The target is a gp53-like domain-containing protein from Enterobacterales.

Target sequence: MRKVGSTTDTADANGEYTNGNVANGISPTIINAEMLNTFQRELIGVVEGSGMELNPEDDNQVFKAIKRFLGNNVTVESNPLGICFTVKDIFNDVVITIQAGKSVINASSGTVSFPKPFTNNVLAVIPSKITDTNRYVSSANHTLNGFDVFGWISGSSGNVDNFSYVAVGW

Starting minibinder sequence: SRSMAEQLAAATEAEFIETLTAHASAVKSKEEAVEFFRQTAEALRRRGGDVSKDMRNFSRSYGNVFVQKYNLEDNPAAKELRRALQ

In silico complex, binder last:
């Protein structure tokens, strides 16, 4: 992007457009092809950068491009294991992935698969035992594909049974 | 078209997990869950030990969800799948 003052000496001291002043012999700022083409190229860059081709019959393409940049960056996927929520940046790189699910392990420990493998890293896995008694679960051995869960009843190893979890990574 | 078991038996690890997820997501009934158990168990047997830790874990995870959802703990096909995952 440039200011019009880079294309003509009829701009103000800040390089911006002026209406001039007829009483003082000051002309309005010249609108030249170089400045208009700069505006056109910047706007075309937004439209084409969003993956759209130019359409002269559509005066809404810059707005659509902005919506595509915002809307294509968030996905929600689900399957029988749970949900996967992913945020990506404008370069299509994963910023954060958050997953949640429920599972049942009919043993004192077991391995749980995430609804979708994490791409790069698992930061935290937060399991919660579904109970109103003195029971809890813990997690360990995180991989991009899943984690191990361990059941505890009144401070001793016991069945996991049903539990839910949230996992955060990228 | 190939059966689920044939698709899974011939798959790479990534293809196995992806294909397994697609078939699991299509299960809408108890009868379909039982068939999912049979096809998965058969695929694991055909692979003859060519089954990674993650392939086992995803198979077990989907199996456990359907056993719980449809009360299939004692179902013969569910037991068959558990044996194939040992």
């Amino acid at each position: 992007m440039r200011k019009v003052g880079s294309t003509t000496d009829t701009a103000d001291a800040n390089g911006e457009y002026t209406n001039g002043n007829v009483a003082n012999g000051i002309s309005p700022t010249i609108i030249n092809a170089e400045m208009l083409n700069t505006f056109q190229r910047e706007l075309i860059g937004v439209v084409e950068g969003s993956g759209m081709e130019l359409n002269p019959e559509d005066d809404n393409q810059v707005f659509k491009a902005i919506k595509r940049f915002l809307g294509n960056n968030v996905t929600v996927e689900s399957n029988p294991l749970g949900i996967c929520f992913t945020v990506k940046d404008i370069f299509n790189d994963v910023v954060i992935t958050i997953q949640a699910g429920k599972s049942v392990i009919n043993a004192s420990s077991g391995t749980v698969s995430f609804p979708k493998p994490f791409t790069n890293n698992v930061l935290a896995v937060i399991p919660s035992k579904i109970t109103d008694t003195n029971r809890y679960v813990s997690s360990a051995n995180h991989t991009l594909n899943g984690f191990d869960v361990f059941g505890w009843i009144s401070g001793s190893s016991g069945n996991v049974d049903n539990f839910s979890y949230v996992a955060v990574g990228w | 078209s190939r059966s689920m078991a044939e698709q899974l038996a011939a798959a790479t690890e990534a293809e196995f997990i992806e294909t397994l997820t697609a078939h699991a997501s299509a299960v809408k009934s108890k009868e379909e869950a039982v068939e999912f158990f049979r096809q998965t168990a058969e695929a694991l047997r055909r692979r003859g030990g060519d089954v990674s830790k993650d392939m086992r874990n995803f198979s077990r995870s989907y199996g456990n969800v359907f056993v719980q959802k449809y009360n299939l703990e004692d179902n013969p096909a569910a037991k068959e799948l558990r044996r194939a995952l040992q």

All structures here, and all gains or losses in binding, were computed rather than measured.

The first variant was S61Y+Y62F+V65W, on the binder's fourth helix. Ser61 had hydrogen-bonded to the target's Ser113 and touched Leu81, Tyr62 had hydrogen-bonded to Asn79 and lain against Pro80 and Leu81, and Val65 had rested on Pro80. This form was predicted to grip the target less tightly than the starting design. No reliable bound arrangement emerged, so any explanation is an inference, but the large new rings at 61 and 65 may have crowded the interface.

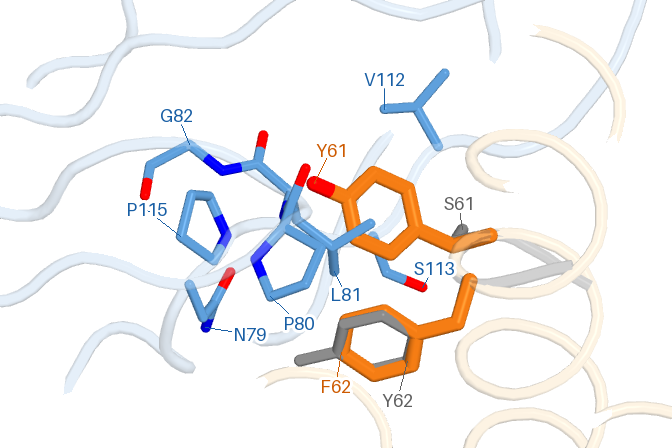
S61Y and Y62F overlaid on the earlier pose near target Asn79, Pro80, Leu81 and Ser113, with old side chains gray, new ones orange and target residues blue. The close-ups each come from a single predicted structure, whose polar contacts are dashed; the text follows the consensus of the predictions, so the two can differ.

F58A+Y62W+F66I changed three aromatic binder residues. Besides Tyr62, it replaced Phe58, which sat against the target's Leu81, Ser113, Pro117 and Asn145, and Phe66, which touched Pro80. With these replacements in place, the target was engaged worse in the prediction than by the starting design. The new contacts were uncertain, though trimming Phe58 to a methyl group plausibly cost much of its packing.

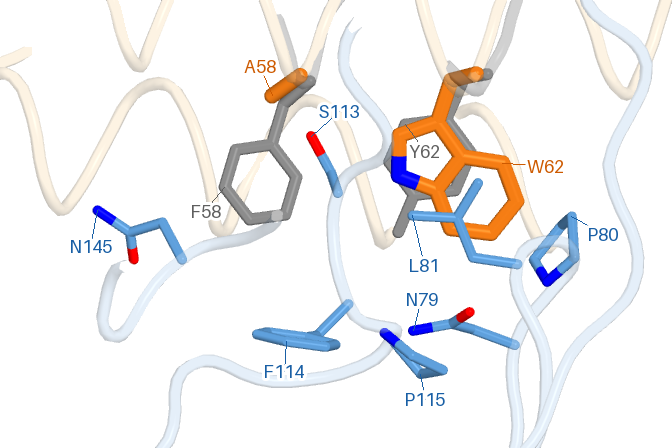
F58A and Y62W overlaid on the earlier pose, near target Asn79, Leu81, Ser113 and Asn145.

D54K reversed the charge of a fourth-helix aspartate that had touched and hydrogen-bonded to the target's Asn145. The variant was predicted to perform worse than the starting design. Its placement was unresolved, but lysine's side chain cannot accept a hydrogen bond as aspartate's can, so that link may have been lost.

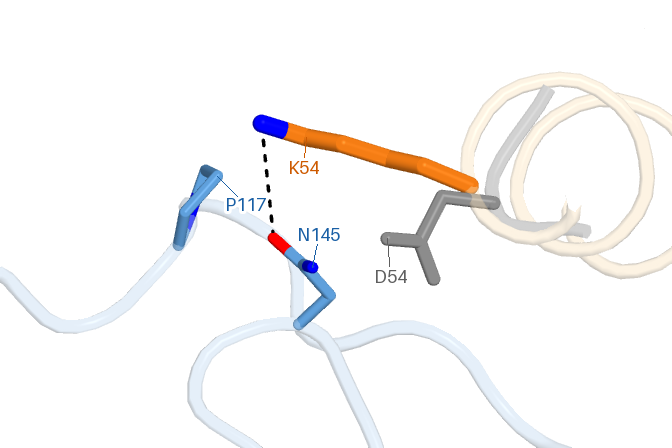
D54K beside target Pro117 and Asn145.

Y62V put a small, branched side chain where the binder's tyrosine had met target Asn79, Pro80 and Leu81. The calculation flagged it as probably looser than the starting design, without settling on a bound position. Valine has less reach and suits helices less well, and either could have mattered.

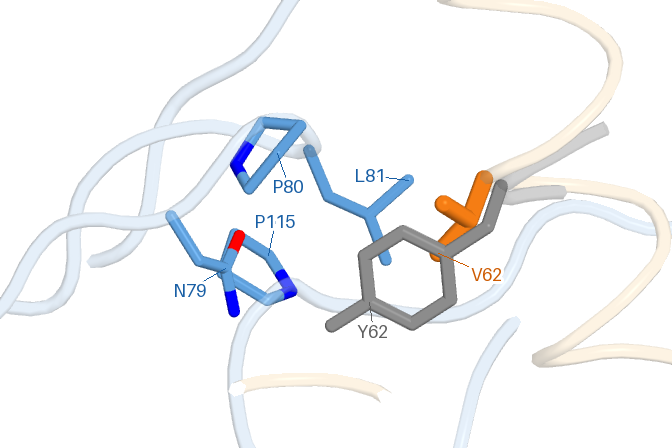
Y62V beside target Asn79, Pro80, Leu81 and Pro115.

F58Y+S61I+V65N altered the binder's Phe58 and Ser61, both in contact with target Leu81 and Ser113, along with Val65, which lay on Pro80. The computed verdict was detrimental, and the starting design stayed. The geometry was unclear. Isoleucine cannot reproduce serine's side-chain hydrogen bonding, and asparagine may suit a proline surface less than valine does, but no single replacement could be blamed.

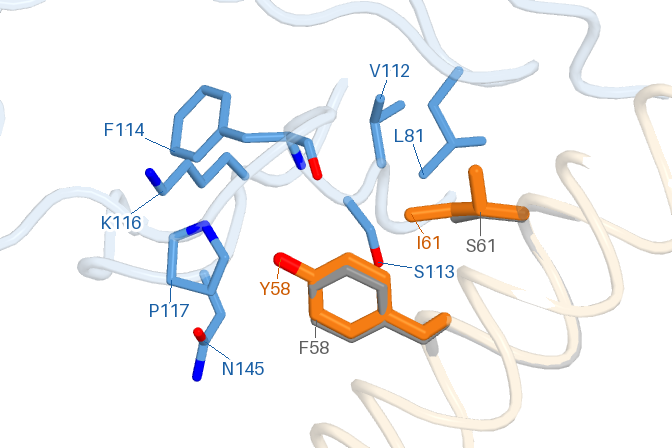
F58Y and S61I overlaid on the earlier pose, near target Leu81, Ser113, Pro117 and Asn145.

S25L+D54Y+F66H spanned two binder helices. Ser25, on the second, had only grazed the target's Asn79 and Pro80, while on the fourth, Asp54 had bonded to Asn145 and Phe66 had leaned on Pro80. The modelled complex was likely looser than with the starting design, and it had no dependable structure. Losing the aspartate's hydrogen bond, or placing a more polar ring by Pro80, could have contributed.

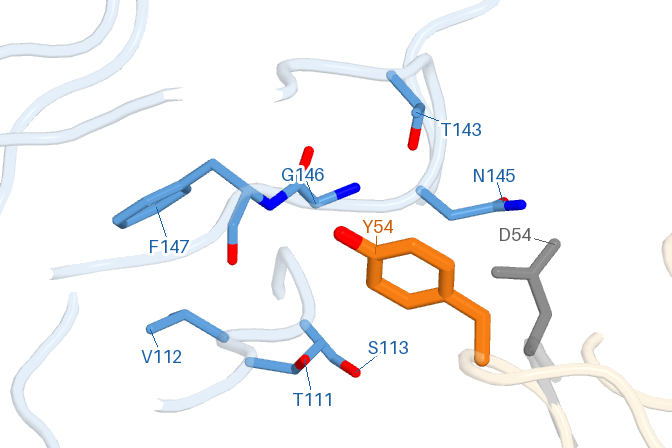
D54Y with target Thr111, Ser113, Asn145 and Phe147.

N57D+F58Y+Q68H replaced the binder's Asn57, which lay against target Thr111, its Phe58, which reached from Leu81 to Asn145, and its Gln68, which touched Val104. This form was expected to hold the target less tightly than the starting design. There were no trustworthy new contacts to explain why, although a negative charge at 57 might be costly to shield from water.

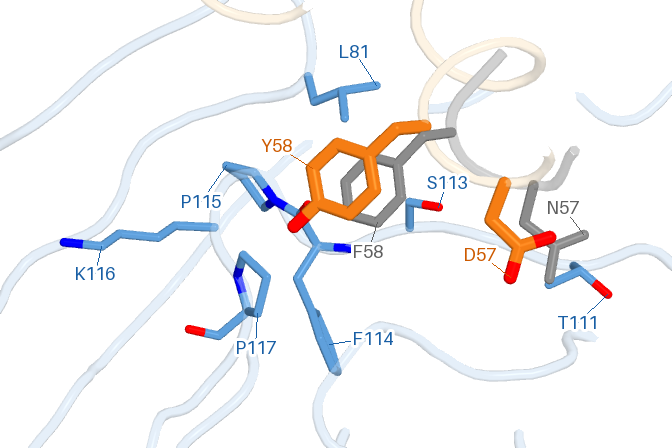
F58Y and N57D with target Leu81, Thr111, Ser113 and Pro117.

A24W+S61N+V65M enlarged three binder side chains. Ala24, on the second helix, had just brushed the target's Pro80, Ser61 had bonded to Ser113, and Val65 had rested on Pro80. With these in place, predicted engagement was worse than for the starting design. The binder could not be placed with confidence. One possibility is that tryptophan needed far more room than position 24 offered.

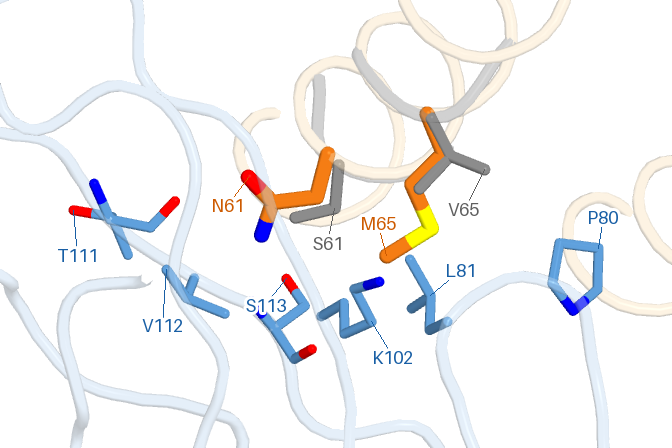
S61N and V65M overlaid on the earlier pose, near target Pro80, Leu81, Thr111 and Ser113.

N57Q lengthened binder Asn57, which had touched target Thr111 and made a backbone hydrogen bond to Ser113. In the model, this variant performed worse than the starting design, and its contacts remained undetermined. Glutamine keeps the amide but adds a methylene group, suggesting that side-chain length mattered here.

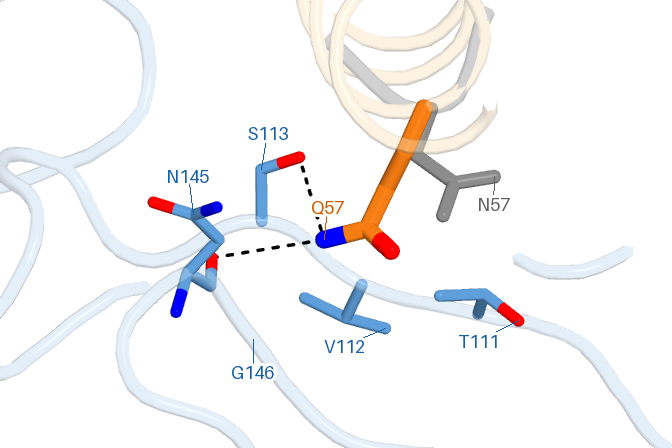
N57Q with target Thr111, Val112, Ser113 and Asn145.

S61N, on its own, replaced the binder serine that had touched target Leu81 and hydrogen-bonded to Ser113. It was flagged as probably far tighter in predicted binding, and became the best design so far. Asn61 nestled against Leu81, Val112 and Ser113 and hydrogen-bonded to the backbone of Thr111 and Ser113. An amide reaches farther than serine's hydroxyl and carries a separate donor and acceptor, which likely suited the exposed backbone of this target strand. The earlier loss with A24W+S61N+V65M therefore pointed to one or both of the accompanying replacements.

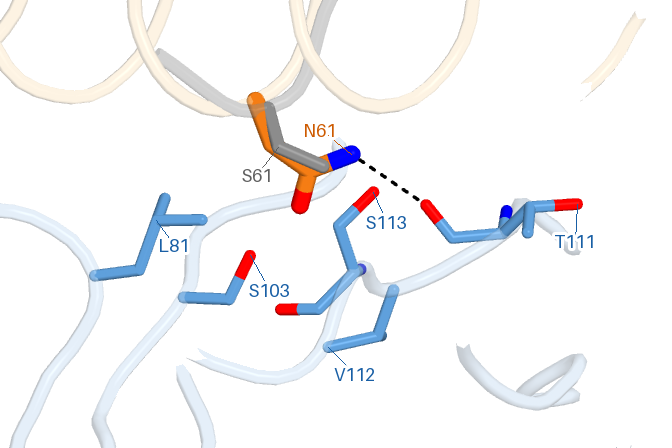
S61N with target Leu81, Thr111, Val112 and Ser113.

A24M, added to the S61N design, extended the binder alanine that had skimmed target Pro80. The computed verdict was strongly detrimental relative to the best design so far. No convincing complex emerged. Light contact need not mean spare room, and methionine may have collided with the target or disturbed the binder's own helices.

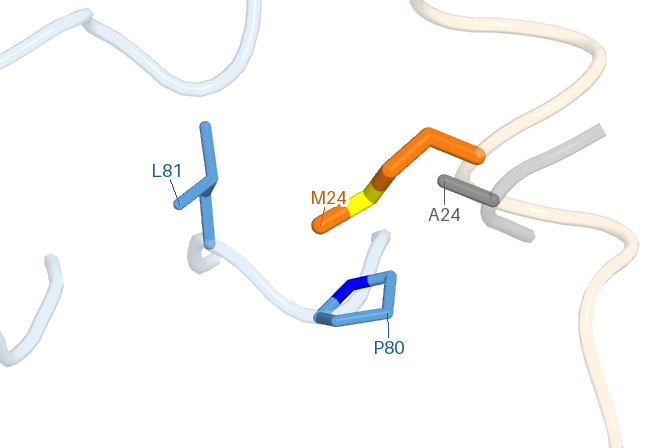
A24M beside target Pro80 and Leu81.

A24I+S25M+Y62M was also built on S61N. Binder Ala24 and Ser25 had made only glancing contact around target Pro80, whereas Tyr62 had covered Asn79, Pro80 and Leu81 and hydrogen-bonded to Asn79. The predicted complex was likely far looser than with the best design so far. Its arrangement was uncertain, but added bulk at 24 and loss of the ring at 62 both echoed earlier setbacks.

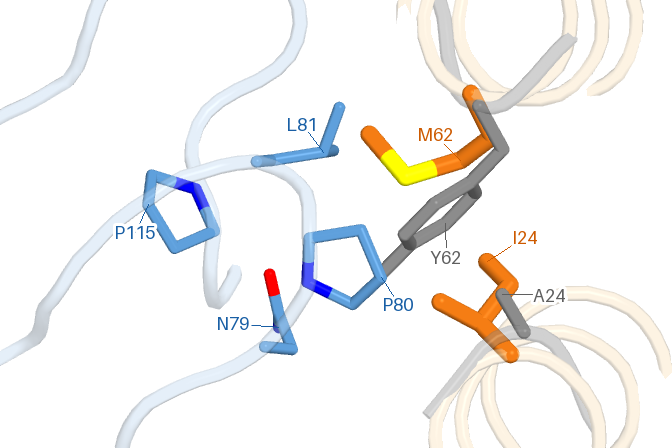
Y62M and A24I overlaid on the earlier pose, near target Asn79, Pro80 and Leu81.

F58Y+Y62F+Q68N made three modest changes to the S61N design. Binder Phe58 had lain against target Leu81, Ser113, Pro117 and Asn145, Tyr62 had bonded to Asn79, and Gln68 had rested on Val104. This form was predicted to grip the target more tightly, and all three replacements joined S61N in the best design so far.

Tyr58 kept the old packing partners, added Phe114, and hydrogen-bonded to the backbone of Phe114 and Asn145, although the backbone bond to Ser113 was gone. Phe62 gave up the hydrogen bond to Asn79 but still covered Asn79, Pro80 and Leu81, while Asn68 scarcely reached Val104. The new hydroxyl at 58 is a plausible source of the gain, but no variant isolated it, and F58Y had also appeared in two losing combinations.

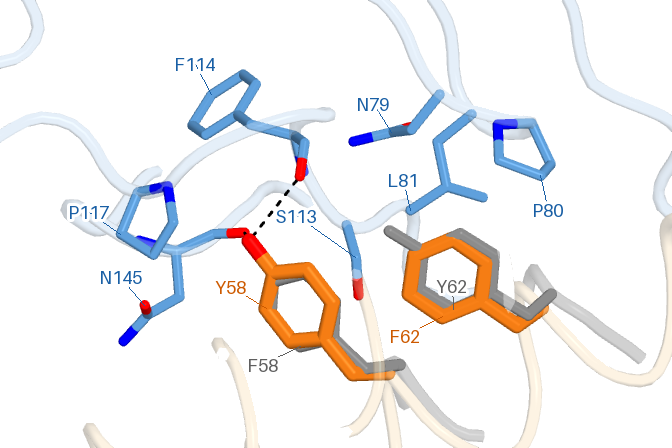
F58Y and Y62F with target Asn79, Pro80, Leu81, Phe114 and Asn145.

D54R+Y58R+N61Y changed three hydrogen-bonding residues of the updated binder. Asp54 had bonded to target Asn145, Tyr58 to the backbone of Phe114 and Asn145, and Asn61 to the backbone of Thr111 and Ser113. With these replacements, the target was expected to be engaged far worse than by the best design so far. No clear binding geometry was found, and the substitutes probably could not rebuild that polar network.

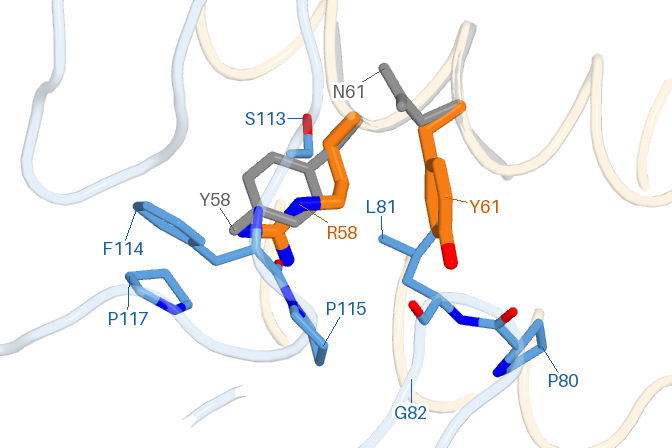
N61Y and Y58R overlaid on the earlier pose, near target Leu81, Ser113, Phe114 and Pro117.

Y58F+N61M+F62Y restored the binder's original rings and put methionine at 61. Tyr58 and Asn61 had bonded to the target's backbone, and Phe62 had covered Asn79, Pro80 and Leu81. The variant was computed to perform far worse than the best design so far. Its contacts could not be established. Since Phe58 and Tyr62 had worked well alongside Asn61, losing the amide at 61 seems the likeliest main cause.

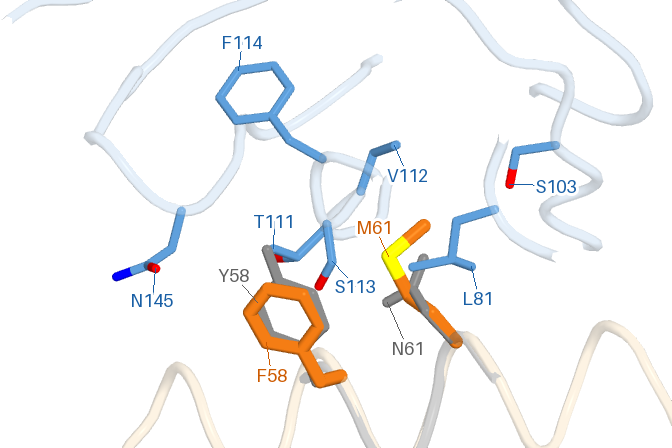
Y58F and N61M overlaid on the earlier pose, near target Thr111, Ser113, Phe114 and Asn145.

A24F placed an aromatic ring where the binder's alanine had lightly touched target Pro80. The modelled complex was likely far looser than with the best design so far. It offered no firm structure to inspect, but as with methionine, the result suggested too little space at 24.

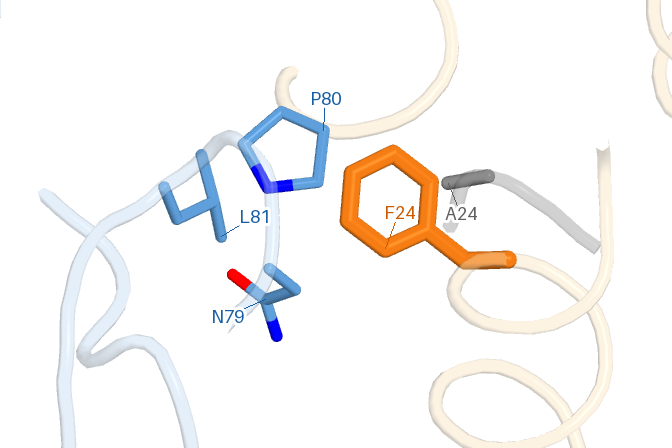
A24F beside target Asn79, Pro80 and Leu81.

The best design overall carried F58Y+S61N+Y62F+Q68N. It was predicted to bind far better than the starting design, with a confidently modelled interface.

Final sequence: SRSMAEQLAAATEAEFIETLTAHASAVKSKEEAVEFFRQTAEALRRRGGDVSKDMRNYSRNFGNVFVNKYNLEDNPAAKELRRALQ

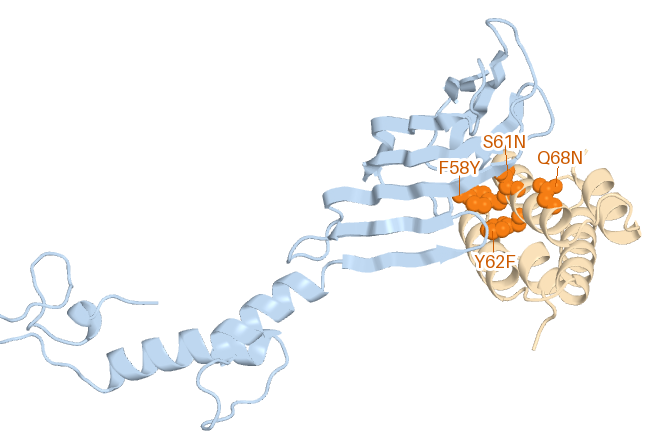
The whole final complex, with the target pale blue, the binder pale orange and the side chains changed from the start as orange spheres.

For this target, the predictions favor a binder helix that combines hydrogen bonds to the target's backbone with packing around its Pro80 and Leu81. The clearest preference is asparagine at binder position 61, whose amide meets the strand from Thr111 to Ser113. Aromatic rings are favored at 58 and 62. The best combination had tyrosine at 58, reaching the backbone of target Phe114 and Asn145, and phenylalanine at 62, lying across Asn79, Pro80 and Leu81.

Around that core, the predictions favor keeping binder Asp54 against target Asn145 and binder Asn57 against Thr111. The binder's nonpolar Val65 and Phe66 cover Pro80, though they were only changed in combinations, and its Thr21, against Asn79, was never varied. Close contact from position 68 appears dispensable. The changes to avoid are bulk at 24, lysine at 54, glutamine at 57, loss of the ring at 62 and, on less direct evidence, loss of the ring at 58 or a large hydrophobic side chain at 61.